Side-chain replacements in a minibinder against an archaeal DUF192 domain-containing protein

The most distinctive residue of the site studied here is a tryptophan held in a loop of the target, a broad aromatic surface with charged and polar neighbours. The target is a DUF192 domain-containing protein from Archaea, and the binder is a minibinder of 85 residues. No structure or binding result given here comes from an experiment; all are computed.

Target sequence: MKKFALLFVVLLSLGCVQQPQQGATTPTVCVQGKACIEVETADEAGEQALGLMFRESLPENSGMLFIFPDSSPRSFWMKNTLIPLDIMWIDESKKIAGITENVQPCKADPCPSYPSRKPVKYVLEVNAGFAGRKGIKENDSVEFDLPE

Starting binder sequence: EEIDFILKNIDKYFDYGLFFNPSEIEEAEEWDEIRYKILKKLSKLSLTEKEKKDLKEKGFAVVEFTAEVDGKTYEAAAFLRLKEQ

Folding the sequences together gives this model.
Amino acid sequence: MKKFALLFVVLLSLGCVQQPQQGATTPTVCVQGKACIEVETADEAGEQALGLMFRESLPENSGMLFIFPDSSPRSFWMKNTLIPLDIMWIDESKKIAGITENVQPCKADPCPSYPSRKPVKYVLEVNAGFAGRKGIKENDSVEFDLPE
Amino acid sequence: EEIDFILKNIDKYFDYGLFFNPSEIEEAEEWDEIRYKILKKLSKLSLTEKEKKDLKEKGFAVVEFTAEVDGKTYEAAAFLRLKEQ
């Protein structure tokens, strides 16, 4: 029955399984009073090296949250990233430490570096222009809703 | 052997990403310089047997390594995906 439901034999009802999964368990980062973003998390070195490479699109309110073990200056680049992004630098206190807007795809070396300029523990990548459209600014508070 | 050769020509044979844990670097140009030097260290590595097996079987591997650049040690990771032929 469970496996058959996963194969969608009564299939119509199976849409409901997908809704709870997407709504109930999806990791979320919210900029207080401005926006919530559904995120994939990158907290291992391989995930961080891959990032959003090869993605041809992101939904408007989707992104990637990079989680580091410590607060440090960081540098990101757009090697093999196919879509333009905004990079939001988030400090250990979960405040926006800075925003690097509209960084462009890069397929061929050399690709430029984009430094955080301040120590950060988290980095949030979203579609380019997202921060501007939502009025997100430096020093905005951020709340995480991440599964344990 | 064959994988070690193509690693020397990383941009030709791989779609790749690189991450490293920096310390006290502030300027974008210095970040660029160091990233390039770390990439050069990667191109000279001999991959482990597991990394080679992952490339052959999965088409990608994660390579974690350390690189000494200008007297500092950096912990880095590369994502390597073989380009389709």
């Amino acid at each position: 029955m469970k496996k058959f439901a996963l194969l969608f034999v009564v299939l119509l009802s199976l849409g409901c399984v997908q809704q709870p999964q997407q709504g109930a368990t999806t990791p979320t980062v919210c900029v207080q009073g401005k926006a919530c973003i559904e995120v994939e998390t990158a907290d291992e070195a391989g995930e961080q090296a891959l990032g959003l490479m090869f993605r041809e699109s992101l939904p408007e309110n989707s992104g990637m949250l990079f989680i580091f073990p410590d607060s440090s200056p960081r540098s990101f680049w757009m090697k093999n990233t196919l879509i333009p992004l905004d990079i939001m630098w988030i400090d250990e206190s979960k405040k926006i430490a800075g925003i690097t807007e509209n960084v462009q795809p890069c397929k061929a070396d050399p690709c430029p570096s984009y430094p955080s300029r301040k120590p950060v523990k988290y980095v949030l990548e979203v579609n380019a222009g997202f921060a501007g459209r939502k009025g997100i600014k430096e020093n905005d508070s951020v709340e995480f809703d991440l599964p344990e | 052997e064959e994988i070690d050769f193509i690693l020397k020509n990383i941009d030709k044979y791989f779609d790749y990403g690189l991450f490293f844990n920096p310390s006290e670097i502030e300027e974008a140009e210095e970040w660029d310089e160091i990233r390039y030097k770390i990439l050069k260290k990667l191109s000279k590595l001999s991959l482990t047997e597991k990394e080679k097996k992952d490339l052959k079987e999965k088409g990608f591997a994660v390579v974690e390594f350390t690189a000494e650049v200008d007297g500092k040690t950096y912990e880095a990771a590369a994502f390597l995906r073989l380009k389709e032929q």

The tryptophan is Trp77 of the target. Lys79, Asn80 and Asp109 of the target give its surroundings a polar and charged character. To one side lies a greasy patch formed by target residues Ala45, Ala49, Leu50, Phe54 and Phe68. To the other lie loops rich in proline and serine, including Pro73, Arg74, Ser75, Ser113 and Pro115, with Arg117 beyond them.

The starting binder meets this surface with two kinds of structure. Its strands carry Tyr16, Leu18, Phe19 and Phe79 towards Trp77 and the greasy patch, while helix 2 carries Trp31, Asp32 and Arg35 towards the loops. Each variant below is built on the parent sequence, meaning the best design reached up to that point, and is compared with it.

The first variant combines W31R, in helix 2, with F79Y, in strand 3. Predicted binding is weaker than for the parent sequence, which stays unchanged. Trp31 lies against target residues Pro73, Arg74 and Ser75, whereas Arg31 keeps only Ser75. Tyr79 retains the contacts of Phe79 with Ala49 and Leu50 and adds Phe54. Binder Ala28 also loses its contact with Pro115. A positive charge brought near target Arg74 may be unfavourable, but the two replacements are not separated.

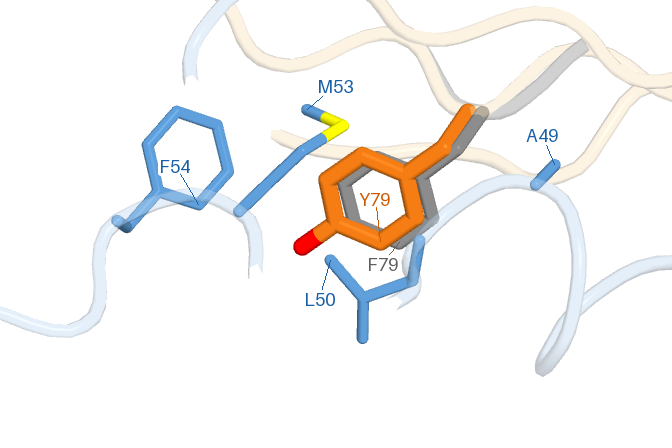
Close-up of F79Y with target residues Ala49, Leu50, Met53 and Phe54, showing the old side chain in gray, the new one in orange and the target's residues in blue. Dashes in these pictures mark polar contacts in a single prediction; the text follows the consensus of the predictions, so the two can differ.

Y16P changes a residue of strand 1. The replacement is predicted to be highly damaging, and the parent sequence is kept. Tyr16 rests against target Trp77 and Lys79, hydrogen-bonds to Asp109 through its side chain and to Asn80 through its backbone. Pro16 only grazes Met53, Trp77, Lys79 and Asn80, and both hydrogen bonds are gone. The likely reason is that proline has neither the aromatic ring nor the hydroxyl group of tyrosine.

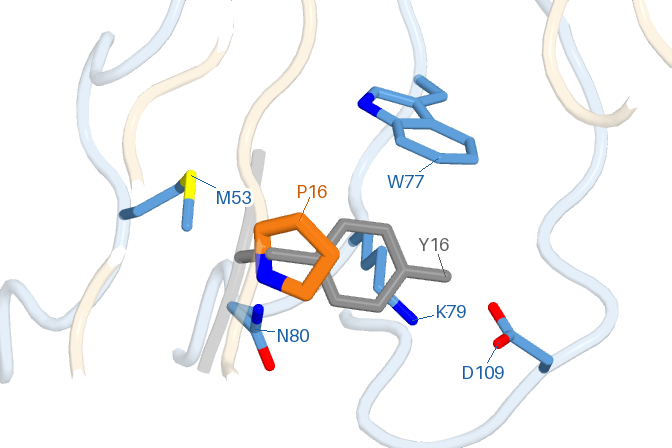
Close-up of Y16P with target residues Met53, Trp77, Lys79, Asn80 and Asp109.

In the next variant, A77F enlarges a side chain in strand 3. Predicted binding is weaker, so the parent sequence stands. Both Ala77 and Phe77 lie against target Ala45, and binder Asp32 even gains a contact with Ser113. The list of contacts therefore does not explain the loss. Phenylalanine is much larger than alanine, and it may simply be too bulky for this position.

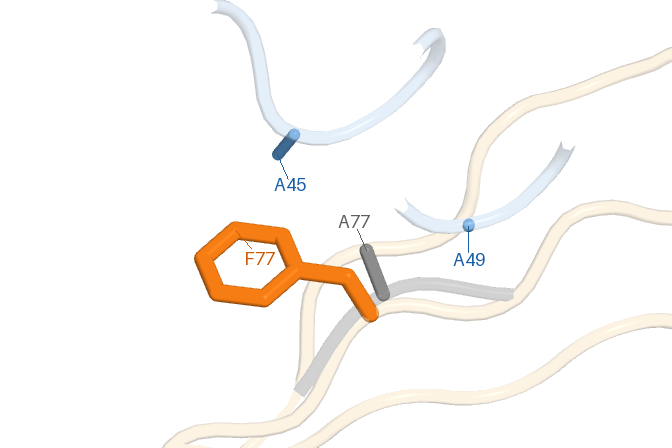
Close-up of A77F with target residues Ala45 and Ala49.

F60G concerns strand 2, at a position with no lasting contact to the target. The variant is predicted to bind less well than the parent sequence, which is retained. Neither Phe60 nor Gly60 engages the target, so the interface offers no explanation. Glycine is unusually flexible, and it may loosen the binder's own strand.

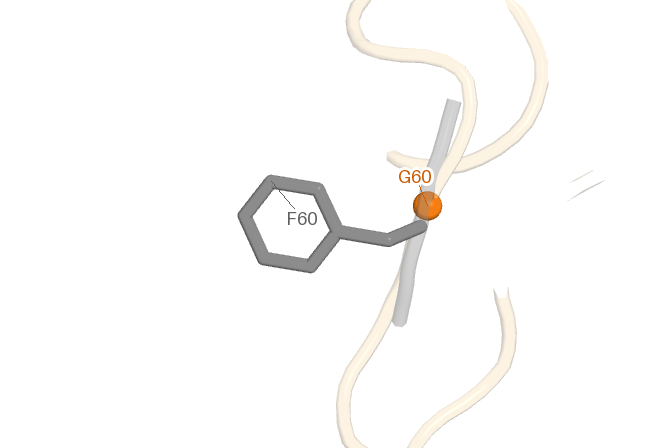
Close-up of F60G, where no target residue is close enough to be drawn.

S23N, in the loop before helix 2, is combined with W31L, within that helix. Together they are predicted to be advantageous, and this variant becomes the parent sequence. Ser23 and Asn23 both make only slight contact with target Pro73. Trp31 covers Pro73, Arg74 and Ser75, while Leu31 sits against Ser75 and Pro115. Binder Pro22 now reaches Pro73 and Ser75. Leucine remains hydrophobic but is smaller than tryptophan, which may leave room for this rearrangement, although the gain cannot be assigned to either replacement alone.

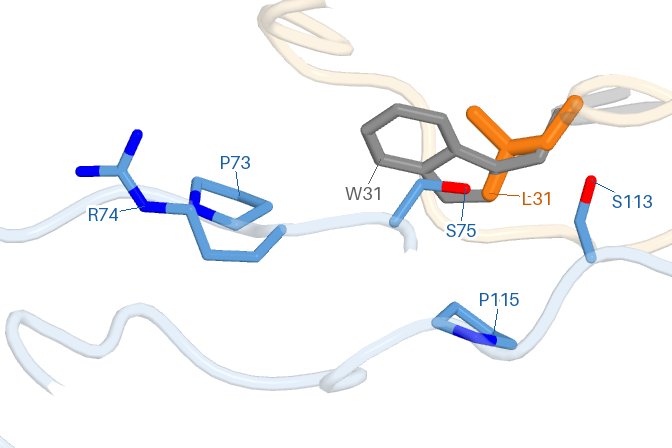
Close-up of W31L with target residues Pro73, Arg74, Ser75, Ser113 and Pro115.

The pair D15F and A77F alters strands 1 and 3. Predicted binding is much weaker, and the parent sequence is unchanged. In the parent, Asp15 lies against target Phe54 and Ala77 against Ala45. Neither new phenylalanine can be placed with confidence, so no new contacts can be read from the model. A77F alone is also unfavourable in the earlier background; added bulk may again be the difficulty, but the share due to D15F remains unknown.

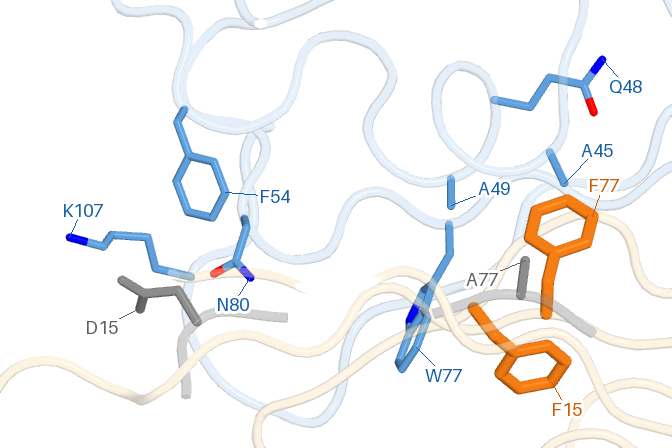
Close-up of A77F and D15F with target residues Ala45, Gln48, Ala49, Phe54, Trp77, Asn80 and Lys107.

R35Y, in helix 2, and A78M, in strand 3, are tested together. The combination is predicted to be severely damaging and is not carried forward. Arg35 hydrogen-bonds to target Ser75 and lies against Trp77; Tyr35 keeps only the contact with Trp77. Ala78 and Met78 each brush Ala49. Elsewhere, binder Tyr16 loses Trp77, Leu18 loses its backbone hydrogen bond to Trp77, and Pro22 loses Pro73. Tyrosine lacks the positive charge of arginine and may be a poor substitute here, though A78M could contribute too.

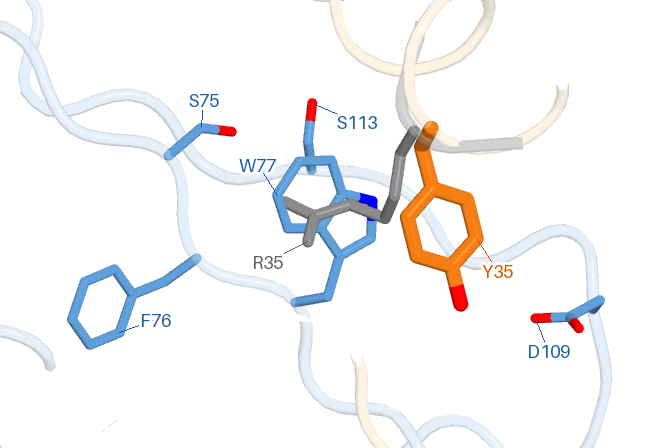
Close-up of R35Y with target residues Ser75, Phe76, Trp77, Asp109 and Ser113.

P22I is a single replacement in the loop before helix 2. Predicted binding is stronger, and the variant becomes the parent sequence. Pro22 lies against target Pro73, Arg74 and Ser75; Ile22 keeps the first two. Binder Glu27 gains a salt bridge with Arg117, and the side chain of Arg35 exchanges its hydrogen bond to Ser75 for one to the backbone of Cys111. The new pairing of opposite charges may account for part of the gain.

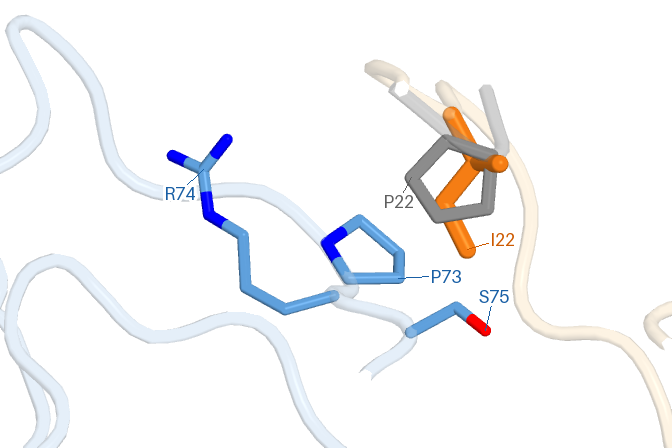
Close-up of P22I with target residues Pro73, Arg74 and Ser75.

D32N and Y36D both fall in helix 2. The pair is predicted to be tolerated, with no clear change, and the parent sequence is kept. Asp32 hydrogen-bonds to target Ser113 through its backbone, and its side chain bonds to both the backbone and the side chain of Ser113. Asn32 keeps the two side-chain bonds and loses the one from the backbone. Neither Tyr36 nor Asp36 holds a lasting contact in these models. Asparagine is polar and close in size to aspartate, which probably explains why it can serve here.

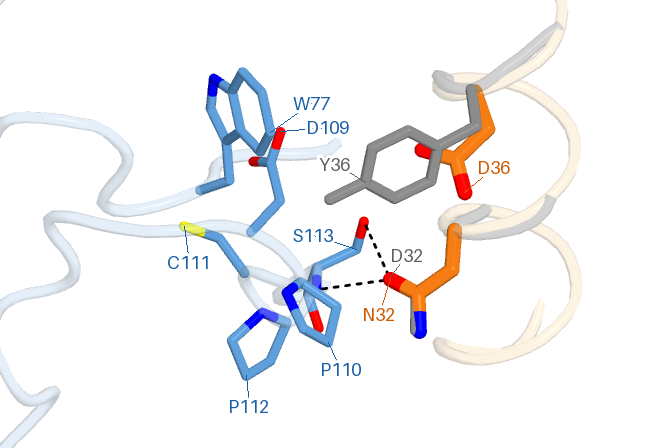
Close-up of D32N and Y36D with target residues Trp77, Asp109, Pro110, Cys111, Pro112 and Ser113.

L18I and F19I replace neighbouring residues of strand 1. Predicted binding is far weaker, so the parent sequence remains. Ile18 still touches target Trp77 but loses the backbone hydrogen bond that Leu18 makes to it. Ile19 stays against Gln48, Ala49 and Phe68, as Phe19 does. Binder Asp32 also loses its backbone hydrogen bond to Ser113. Isoleucine has no aromatic ring, which may matter at position 19, but the effects of the two replacements are not separated.

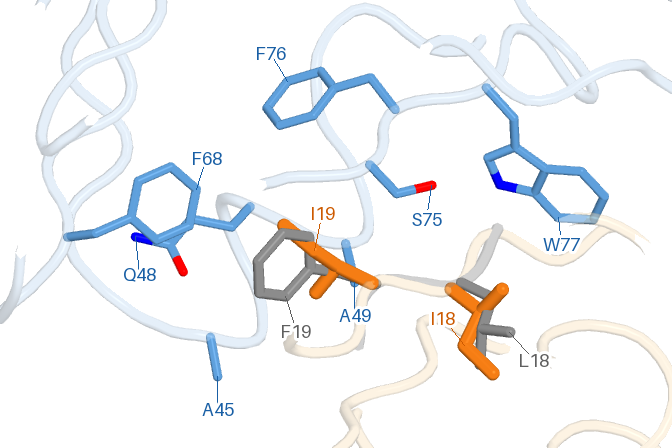
Close-up of F19I and L18I with target residues Ala45, Gln48, Ala49, Phe68, Ser75, Phe76 and Trp77.

The following variant joins G17T, in strand 1, to E26D, in the loop before helix 2. It is predicted to bind much less well than the parent sequence, which is retained. Gly17 touches target Ala49, Met53 and Trp77 only lightly; Thr17 settles against Met53. Glu26 grazes Pro115, a contact that Asp26 lacks. Binder Ile25 gains Pro119 and Phe79 gains Met53. Against this, Leu18 loses its backbone hydrogen bond to Trp77, Phe19 loses Gln48, and Glu27 loses its salt bridge with Arg117. The greater size of threonine may disturb the strand, but E26D is not excluded as a cause.

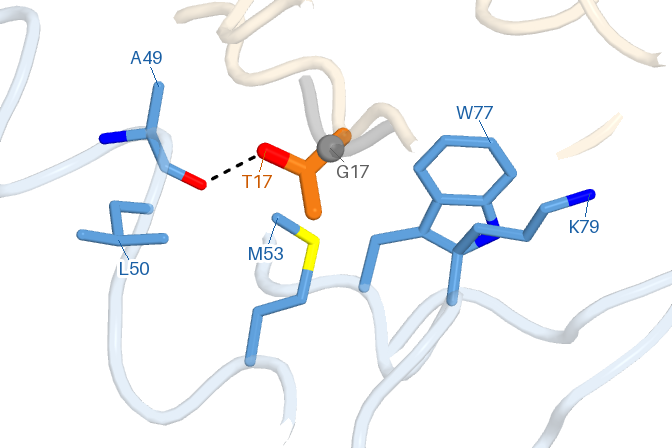
Close-up of G17T with target residues Ala49, Leu50, Met53, Trp77 and Lys79.

D11N and I22T lie in two binder loops. Predicted binding is weaker, and the parent sequence stands. Asp11 forms a salt bridge with target Lys79 but sits near the like charge of Asp109; Asn11 hydrogen-bonds to Asp109 instead. Ile22 lies against Pro73 and Arg74, whereas the side chain of Thr22 hydrogen-bonds to the backbone of Pro73. Binder Asn21 gains a hydrogen bond to Arg74, and Arg35 gains one to Ser75 while losing that to the backbone of Cys111. These additions do not offset the loss in the prediction, perhaps because threonine is less hydrophobic than isoleucine, though D11N may also play a part.

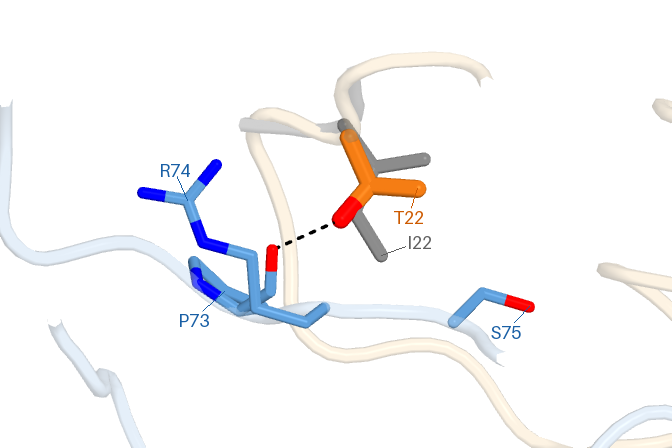
Close-up of I22T with target residues Pro73, Arg74 and Ser75.

F19P, in strand 1, is paired with E27R, in the loop before helix 2. The two are predicted to be severely damaging together, and the parent sequence is kept. Phe19 lies against target Gln48, Ala49 and Phe68, but Pro19 keeps only Ala49. Arg27 reverses the charge of Glu27 and ends the salt bridge with Arg117. Binder Phe79 gains Met53, while Asp11 loses its salt bridge with Lys79 and Leu18 loses both its contact and its backbone hydrogen bond with Trp77. Proline is smaller than phenylalanine and not aromatic, a plausible part of the cause, but the pair leaves the shares unresolved.

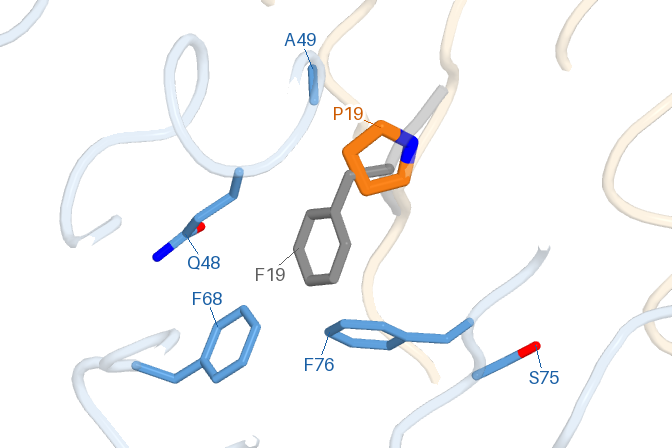
Close-up of F19P with target residues Gln48, Ala49, Phe68, Ser75 and Phe76.

D32N returns, now with F60E in strand 2. Predicted binding is about the same, and the parent sequence does not change. Asn32 keeps the backbone hydrogen bond to target Ser113 and a side-chain bond to that serine, losing only the bond to its backbone. Position 60 has no lasting target contact with either residue, and binder Tyr36 gains Pro110. The retained polarity at position 32 probably helps to preserve the interaction with Ser113.

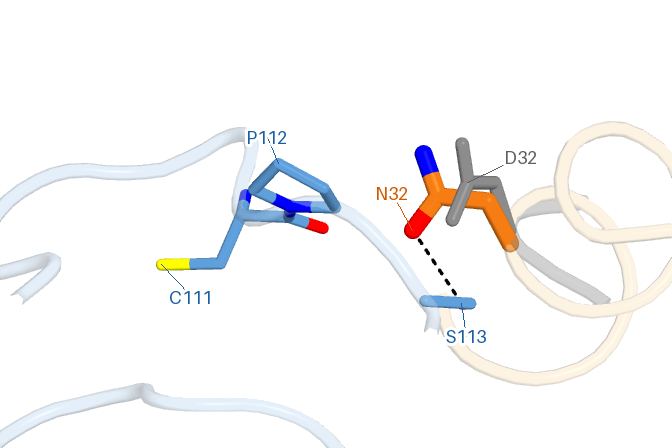
Close-up of D32N with target residues Cys111, Pro112 and Ser113.

E1D, at the start of the chain, is combined with E26L, in the loop before helix 2. The pair is predicted to be advantageous, and the variant becomes the parent sequence. Position 1 makes no lasting contact before or after. Glu26 and Leu26 both graze target Pro115, and binder Asp11 loses its salt bridge with Lys79. The contacts do not explain the gain. A hydrophobic leucine may suit the neighbourhood of a proline better than a charged glutamate, but the contribution of E1D is unknown.

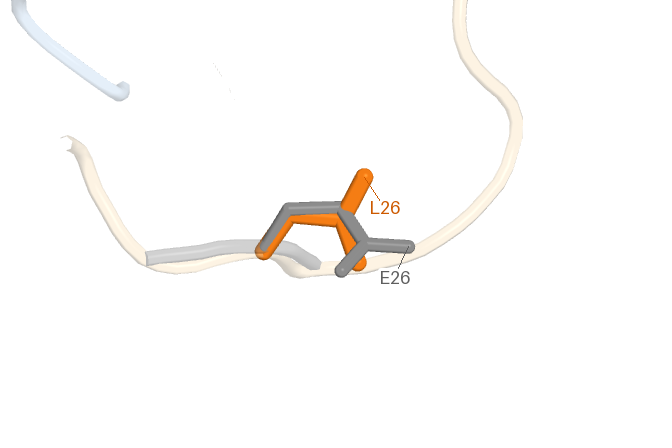
Close-up of E26L, where no target residue is close enough to be drawn.

Y36I changes helix 2 alone. It is predicted to be tolerated, with binding about the same, and the parent sequence is retained. Tyr36 here lies against target Trp77 and Asp109, and its side chain hydrogen-bonds to Asp109 and to the backbone of Cys111. Ile36 holds none of these contacts. Their loss without a clear penalty suggests that they add little to the predicted affinity.

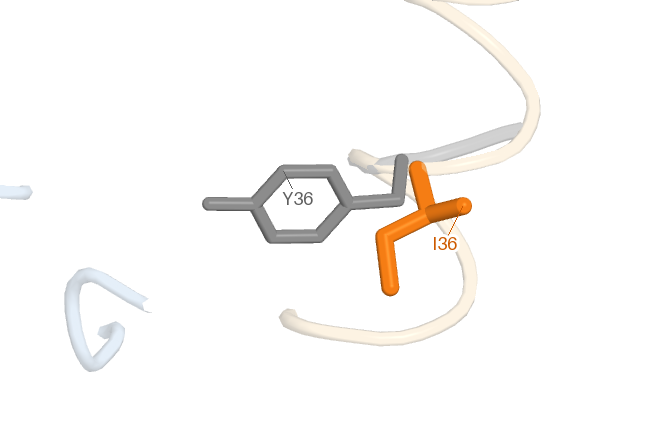
Close-up of Y36I with the old binder laid onto the new pose, where no target residue is close enough to be drawn.

E24P alters the loop before helix 2. Predicted binding is weaker, leaving the parent sequence in place. Glu24 and Pro24 both make only marginal contact with target Pro73, so the contacts do not account for the result. Proline restricts the backbone, and it may not suit the shape of this loop.

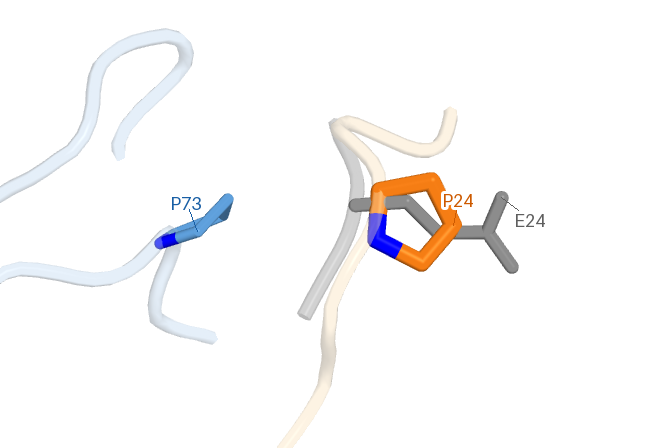
Close-up of E24P with target residue Pro73.

F79V shortens a side chain in strand 3. The replacement is predicted to be severely damaging, and the parent sequence is kept. Phe79 lies against target Ala49, Leu50 and Phe54, while Val79 cannot be placed with confidence. Valine is smaller and has no aromatic ring, so it probably fills this greasy patch poorly.

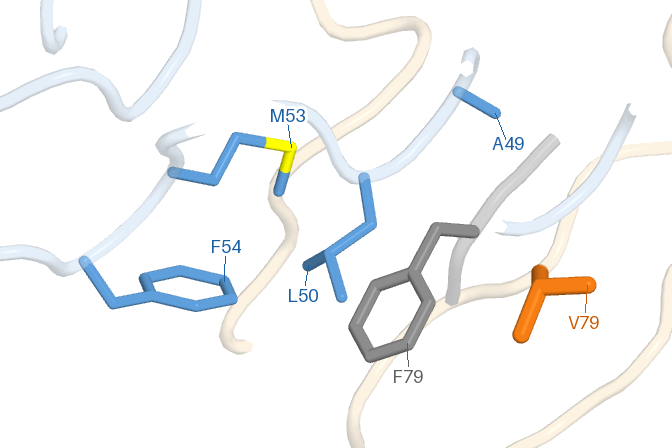
Close-up of F79V, with the variant laid onto the earlier design's pose, and target residues Ala49, Leu50, Met53 and Phe54.

The best design overall is therefore the parent sequence that carries E1D, P22I, S23N, E26L and W31L. Its predicted binding is far stronger than that of the starting binder, and its interface is modelled with confidence.

Final binder sequence: DEIDFILKNIDKYFDYGLFFNINEILEAEELDEIRYKILKKLSKLSLTEKEKKDLKEKGFAVVEFTAEVDGKTYEAAAFLRLKEQ

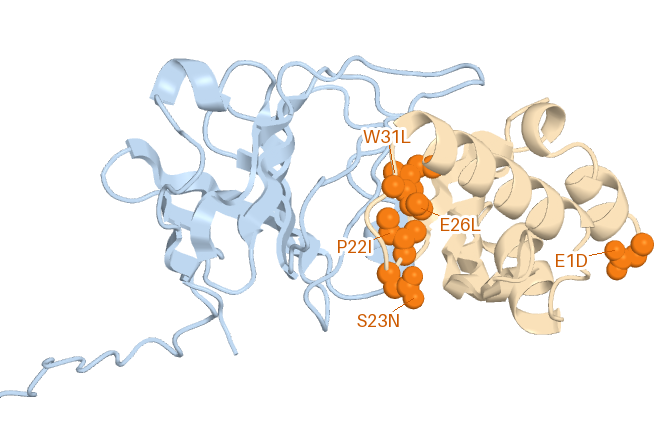
The whole final complex, with the target in pale blue, the binder in pale orange and the side chains that differ from the start as orange spheres.

In this final model, the strand contacts of the starting binder with Trp77 and the greasy patch largely persist. The clearer differences lie at the loops: Leu31 of the binder reaches target Ser75, Ser113 and Pro115, Ile25 reaches Pro73 and Arg117, and Glu27 pairs with Arg117.

Taken together, the predictions favor a binder that offers this target aromatic side chains from its strands and a mixture of hydrophobic and polar ones from its loop and helix. Tyrosine at position 16 serves Trp77, Lys79 and Asp109, and proline there is strongly disfavored. Phenylalanine at position 79 suits the patch of Ala49, Leu50 and Phe54; valine is a poor substitute, while tyrosine is tested only beside W31R. Phenylalanine at position 19 also appears important, although each of its replacements comes with another.

Facing the loops, isoleucine at position 22 is favored over proline, and threonine fares worse in a pair. Leucine at position 31 appears in a favorable pair, arginine in an unfavorable one. Arg35 and Glu27 are best kept, with the caution that neither is tested alone. Position 32 needs a polar side chain for Ser113, and asparagine serves about as well as aspartate in two pairs.

The predictions advise against phenylalanine at position 77 and proline at position 24, and they give reason for caution about bulk at position 17. Position 36 is permissive. Position 60 shows that a residue away from the target can still matter: glycine is unfavorable there, whereas glutamate is tolerated alongside D32N.